Scientist: The target is a TorD family oxidoreductase/chaperone protein from Enterobacterales, possibly a single domain of it.

Target sequence: MNEFSMVCRILGSLFQRAPEDQVVKPLFDMIANGSLKTAWPLEQDELWERMQPLADISALDQDYQALFNPADPAVPFRAVEYDVQPESAIREFLVERGMPMTSEAPMDTFGGLLLSASWLEDQAAEDEVDAQIQFFECFILPWSSTFLGKVEAHAKTSFYRNLAIMTREALAELYQDLSEDLTNAE

Starting binder: MPRRRRRRFERRRRFRQRYTPEREILRLKLYAILNGMSPREFIKLIEDYAKRSPHPKYLREVAKSLRQ

The two are predicted to dock like this:
């Protein structure tokens, strides 16, 4: 797991999982105590500092449920809702590269796409940066700015508002990193 | 002449210079959390990583402290 993969995995987890999910409890503990800011690979200390005061996990969970409730979300969180490539194209792309298809969950959730980008980075050979660039350009970047803009606008907590801002900046940095690697490889 | 390695490292400064001892250990902690590792698995991760870290003494001391 390199820095690219770590950024994708953490941001993907924060979008994919509700704050009261026990799976992410240790991650929220690191956000609250400043350890995550210290470990973070990007220069985003001020955003982590704005997210660090976790007034109440229950209040964060209520905001998450209002934003991303599968039944009636304030913000549609699947790529298909933004007329991006069909879920089958995402599935085909990942299966061709060896991803096991064991989940019944939609593959085109914003958090899920970031988790898939982390997986792709962890198994990619150093020479296979093209696959990650393709994944970003086809499945994440066409809708990420619109989705994150909606999250920022509808969030009731400073946490989710600043998460949206952080993720917009992080995606730009990650994509620039990929573009520089491709240029250098040639 | 821009040295490729140095030039690439400077562009990669989008990622902070990443291996202070404290940052190394906290990134290993994040890795352990993200993979659902037990405390024993985390200690072993630190010990294994210390073999190739620029800060092997610091990492071994942290692992020893966690065993107690």
């Amino acid at each position: 797991m390199n820095e690219f993969s770590m950024v994708c995995r953490i941001l993907g987890s924060l979008f994919q999982r509700a704050p009261e999910d026990q799976v992410v409890k240790p991650l929220f503990d690191m956000i609250a105590n400043g350890s995550l800011k210290t470990a973070w690979p990007l220069e985003q200390d001020e955003l982590w500092e704005r997210m660090q005061p976790l007034a109440d996990i229950s209040a964060l969970d209520q905001d998450y449920q209002a934003l991303f409730n599968p039944a009636d979300p304030a913000v549609p969180f699947r790529a298909v809702e933004y007329d991006v490539q069909p879920e089958s194209a995402i599935r085909e792309f990942l299966v061709e590269r060896g991803m096991p298809m064991t989940s019944e969950a939609p593959m085109d959730t914003f958090g899920g796409l970031l988790l898939s980008a982390s997986w792709l980075e962890d198994q990619a050979a150093e020479d296979e940066v093209d696959a990650q660039i393709q994944f970003f350009e086809c499945f994440i970047l066409p809708w990420s700015s619109t989705f994150l803009g909606k999250v920022e606008a509808h969030a009731k907590t400073s946490f989710y508002r600043n998460l949206a801002i952080m993720t917009r900046e992080a995606l730009a940095e990650l994509y620039q990193d990929l573009s520089e690697d491709l240029t250098n490889a040639e | 002449m821009p040295r490729r390695r140095r030039r690439r490292f400077e562009r990669r400064r989008r990622f902070r210079q990443r291996y202070t001892p404290e940052r190394e250990i906290l990134r290993l902690k994040l890795y352990a959390i993200l993979n659902g590792m037990s405390p024993r698995e985390f200690i072993k991760l630190i010990e294994d990583y210390a073999k190739r870290s620029p800060h092997p003494k610091y990492l071994r001391e942290v692992a020893k402290s966690l065993r107690q």

How does this 68-residue minibinder sit?

Colleague: All structures and binding outcomes here are computed, not measured in a lab. In a binder loop, Arg14 pairs with target Glu173 and Glu180, Phe15 nestles against target Phe4, Pro41, Leu42 and Leu174, and Arg16 reaches the target's 37–45 stretch. The binder's second helix lays Leu30, Ile33 and Leu34 on a mostly hydrophobic target patch around Ile10 and Met30.

Scientist: Do R12E, R14Q, F15V and R16Y together help or hurt?

Colleague: They hurt predicted binding badly, so the start remains the parent. The pose shifts, and binder positions 14 to 16 lose their hold, including the salt bridges to target Glu173, Glu180 and Asp45. Removing positive charge and an aromatic ring probably suits this acidic surface and its hydrophobic pocket poorly.

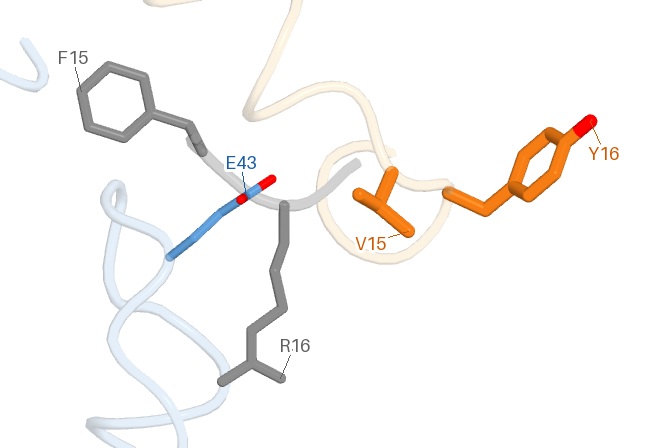
R16Y and F15V near target Glu43, with the old binder overlaid on the new pose; old side chains are gray, new ones orange and target residues blue. Here and below, any dashes link polar atoms that lie close in one sampled model; a bond that most other predictions lack is treated as absent in the text.

Scientist: Predict the consequence of R5S, R8S, R27I and I33V for target engagement.

Colleague: Probably stronger engagement, and this design becomes the parent. Binder Ile27 gives up arginine's salt bridge to target Glu3 but still rests on target Met6 and Ala39, nonpolar neighbors that may prefer it. Binder Ser5 and Ser8 make no lasting contact, and Val33 only grazes the target. The pose also shifts, so no single substitution earns the credit.

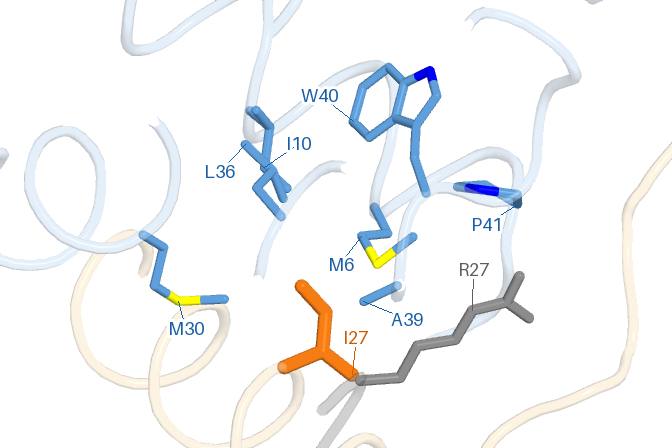
R27I among target Met6, Ile10, Ala39 and Pro41.

Scientist: Are R6E, R16K and L30V harmful or helpful?

Colleague: Harmful, apparently, in the prediction. Binder Lys16 keeps the bridge to target Asp45 but loses arginine's bridge to Glu43, while binder Glu6 touches nothing steadily. As the pose moves, binder Val30 trades target Pro26 and Leu27 for Met6 and Leu36. The contacts single out no culprit.

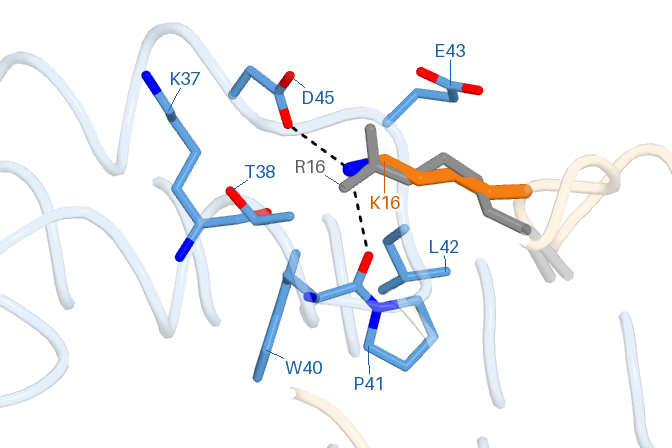
R16K beside target Lys37, Trp40, Glu43 and Asp45.

Scientist: Briefly: R14K, Y19F and L34F, and binding?

Colleague: They are predicted to impair it severely, leaving no reliable pose. In the parent, Arg14 bridges target Glu173 and Glu180, Tyr19 hydrogen-bonds to the backbone of target Ala39, and Leu34 fits against target Arg9, Ile10, Ser13 and Leu27. Shorter reach, a missing hydroxyl or extra bulk could each contribute.

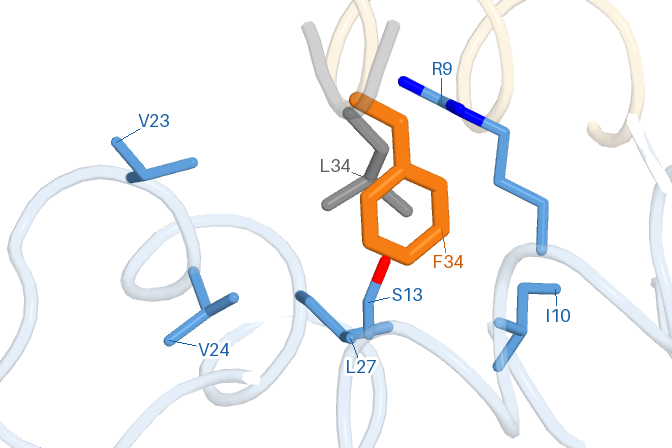
L34F with target Arg9, Ile10, Ser13 and Leu27.

Scientist: Does combining R6E, F9L, R11G and R16K help or hurt?

Colleague: It hurts, by the prediction. Binder Leu9 gains contact with target Asn2, Glu3 and Phe4, but binder Phe15 loses Phe4, and Lys16 again lacks the bridge to target Glu43. Binder Glu6 and Gly11 add almost nothing, though glycine may loosen the first helix.

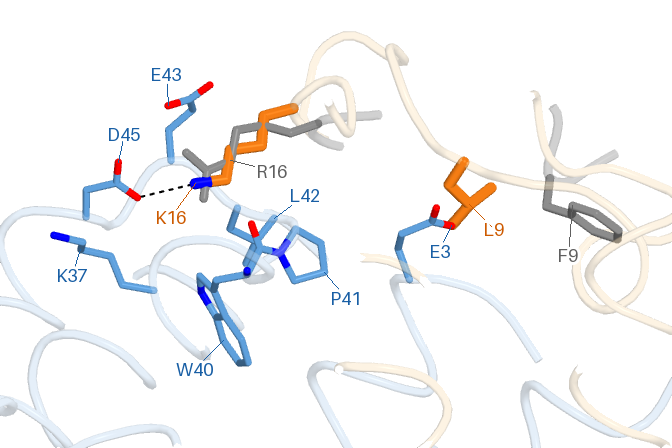
R16K and F9L with target Glu3, Trp40, Glu43 and Asp45.

Scientist: Predict what R16K, R23Q and L30V do to engagement.

Colleague: Probably weaker engagement. Binder Gln23 loses arginine's hydrogen bond to target Thr38, and Lys16 holds target Asp45 as before. Binder Val30 reaches only target Met30, where leucine also covers Ile10, Pro26 and Leu27. Valine may be too short to fill this patch well.

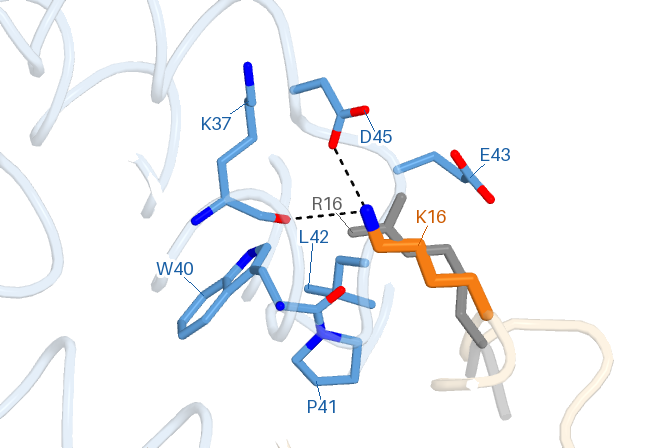
R16K against target Trp40, Pro41, Glu43 and Asp45.

Scientist: Is a design with R12Q, L34K and N35R harmful or helpful?

Colleague: Very harmful, apparently: no dependable complex is predicted. The parent's Arg12 pairs with target Glu121, Asp177 and Asp181, which neutral glutamine cannot replicate. Its Leu34 and Asn35 both touch target Arg9, so positive charges there could be repelled.

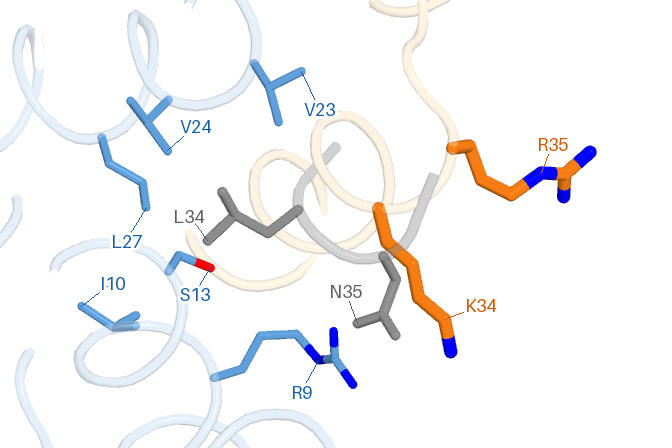
L34K and N35R near target Arg9, Ile10 and Leu27.

Scientist: In brief, what about R6K, Y19F, V33L and R52Y?

Colleague: They impair predicted binding. Binder Phe19 lacks the hydroxyl and lets go of target Ala39, while binder Tyr52 forfeits arginine's salt bridge to target Glu3. Binder Leu33 settles on target Pro26 and Lys6 brushes target Glu121, seemingly too little compensation.

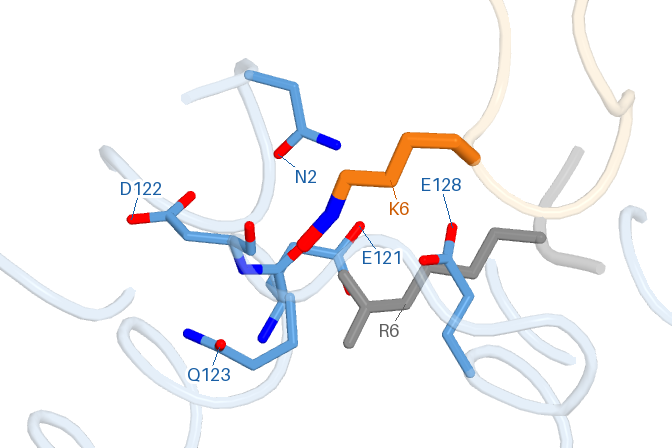
R6K near target Glu121 and Asp122, with the old binder overlaid on the new pose.

Scientist: Do S5A, R14G and I27L help or hurt?

Colleague: They hurt greatly in the model. Binder Leu27 keeps isoleucine's partners and Ala5 stays clear of the target. Binder Gly14, however, loses the bridges to target Glu173 and Glu180 and makes a backbone hydrogen bond with Glu43 instead. The pose shifts, and binder Phe15 leaves target Phe4, Leu174 and Asp177, suggesting that Arg14 helps seat its neighbor.

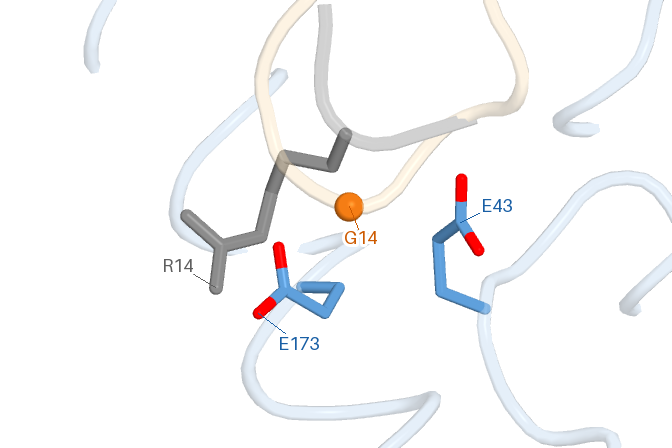
R14G with target Glu43 and Glu173, the old binder overlaid on the new pose.

Scientist: Predict the consequence of R6Q, Y19F and L30F.

Colleague: Probably much weaker engagement, with no trustworthy pose. The parent's Arg6 scarcely meets the target, and an earlier design with Y19F still docks. Suspicion therefore falls on binder Phe30, whose ring may crowd leucine's site among target Ile10, Pro26, Leu27 and Met30.

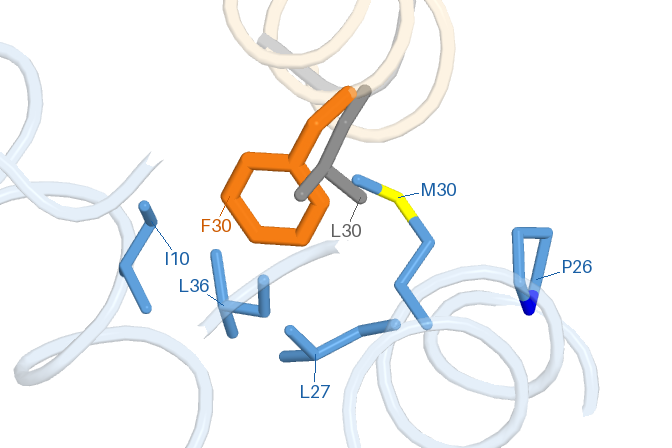
L30F amid target Ile10, Pro26, Leu27 and Met30.

Scientist: Are S5D, R12K, R16K and L30F harmful or helpful?

Colleague: Strongly harmful, apparently; again the prediction settles on no pose. L30F recurs, which fits the crowding idea. But binder Lys12 may also miss arginine's acidic partners, and binder Asp5 brings negative charge toward an acidic target.

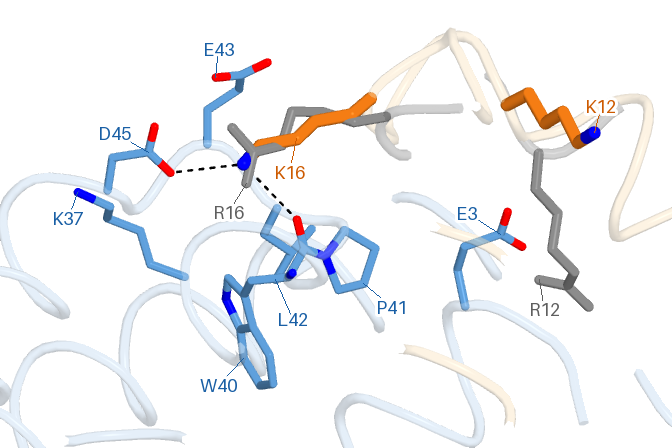
R16K and R12K with target Glu3, Glu43 and Asp45.

Scientist: Briefly: M1D, S8R and Y31S, and binding?

Colleague: They impair it sharply, as modelled. The parent's Tyr31 lies against target Met1, Met6 and Arg9 and hydrogen-bonds to Ser5, Ser118 and Asp122. Binder Ser31 keeps none of this, perhaps being too short, and the pose shifts. Binder Asp1 stays off the target, and Arg8 only skims it.

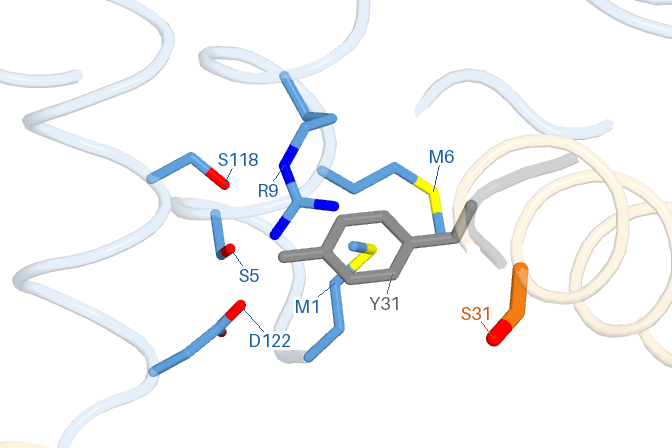
Y31S facing target Met6, Arg9, Ser118 and Asp122.

Scientist: Do R16K, L26A and Y31K help or hurt?

Colleague: They help predicted binding, making this design the new parent. In a shifted pose, binder Ala26 sits on target Thr38 and Ala39, whereas leucine meets target Met30. The smaller side chain may let the helix settle, as binder Arg23 gains hydrogen bonds to the backbone of target Ala39 and Trp40. Binder Lys31 still touches target Met6, so tyrosine's hydrogen bonds look dispensable here. Binder Lys16 keeps target Asp45 and is at least tolerated, though no substitution is tested alone.

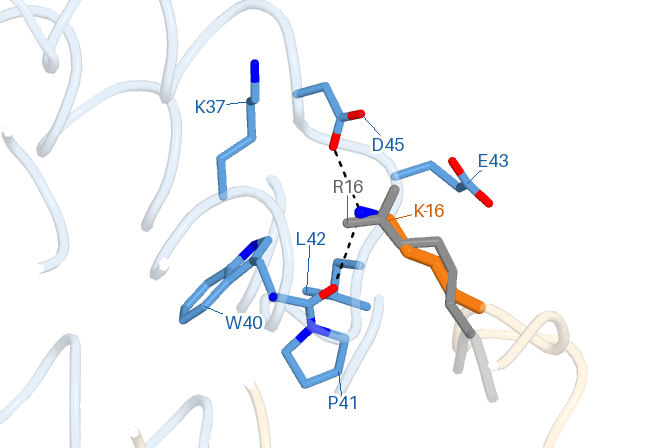
R16K alongside target Trp40, Pro41, Glu43 and Asp45.

Scientist: Predict the effect of R6Y, E10Q and R23K on engagement.

Colleague: Probably weaker engagement. In this parent, Arg6 pairs with target Glu121 and Asp181; binder Tyr6 swaps those bridges for contact with target Asn184. Binder Lys23 still touches target Thr38 but loses the backbone hydrogen bonds, which arginine's branched tip may supply better. Binder Gln10 hardly reaches the target.

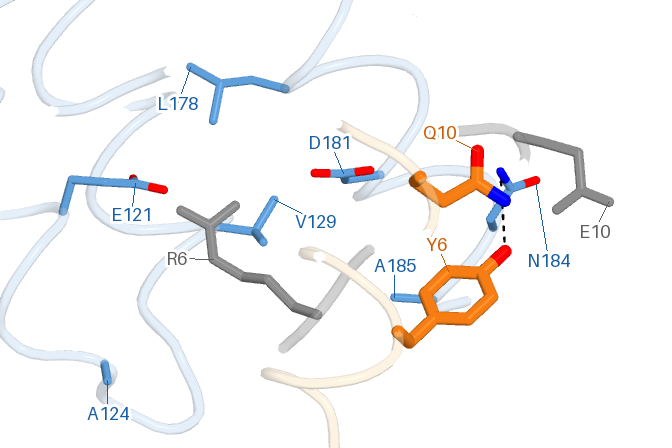
R6Y and E10Q near target Glu121, Asp181 and Asn184.

Scientist: Are S8N, F15M, E22A and L30I harmful or helpful?

Colleague: Very harmful, apparently, for predicted binding. Binder Ile30 keeps leucine's partners, and binder positions 8 and 22 are marginal either way. Binder Met15 retains target Pro41 and Leu42 but loses Glu3, Phe4, Leu174 and Asp177 as the pose shifts. Together with the Val15 design, this suggests the pocket prefers a broad aromatic ring.

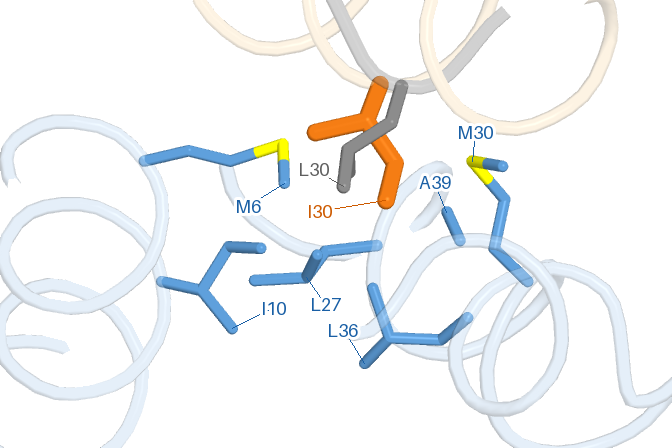
L30I among target Met6, Ile10, Met30 and Leu36.

Scientist: Which design is best overall?

Colleague: The one carrying R5S, R8S, R27I and I33V plus R16K, L26A and Y31K. Its predicted binding is far better than the start's, and its interface is modelled with confidence.

Final binder: MPRRSRRSFERRRRFKQRYTPEREIAILKLKAVLNGMSPREFIKLIEDYAKRSPHPKYLREVAKSLRQ

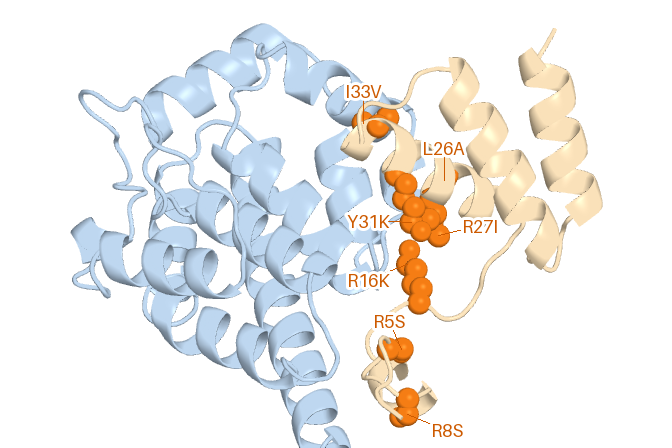
The final complex, with the target pale blue, the binder pale orange and side chains that differ from the start as orange spheres.

Scientist: So what does this target want from a binder?

Colleague: The predictions favor positive charge along its acidic face, especially binder Arg14 against target Glu173 and Glu180, supported by binder arginines near target Glu121, Asp177 and Asp181. They favor binder Phe15 in the pocket lined by target Phe4, Pro41, Leu42 and Leu174, and lysine or arginine at binder 16 for target Asp45. Binder Tyr19 and Arg23 supply hydrogen bonds worth keeping.

On the binder's second helix, they favor small Ala26 and aliphatic Ile27, Leu30, Val33 and Leu34 over the hydrophobic patch, with a long side chain at 31 to reach target Met6. They disfavor replacing binder Arg14 or Phe15, putting valine or phenylalanine at 30, and adding bulk or positive charge at 34, beside target Arg9. Every design combines substitutions, so each of these preferences is an inference.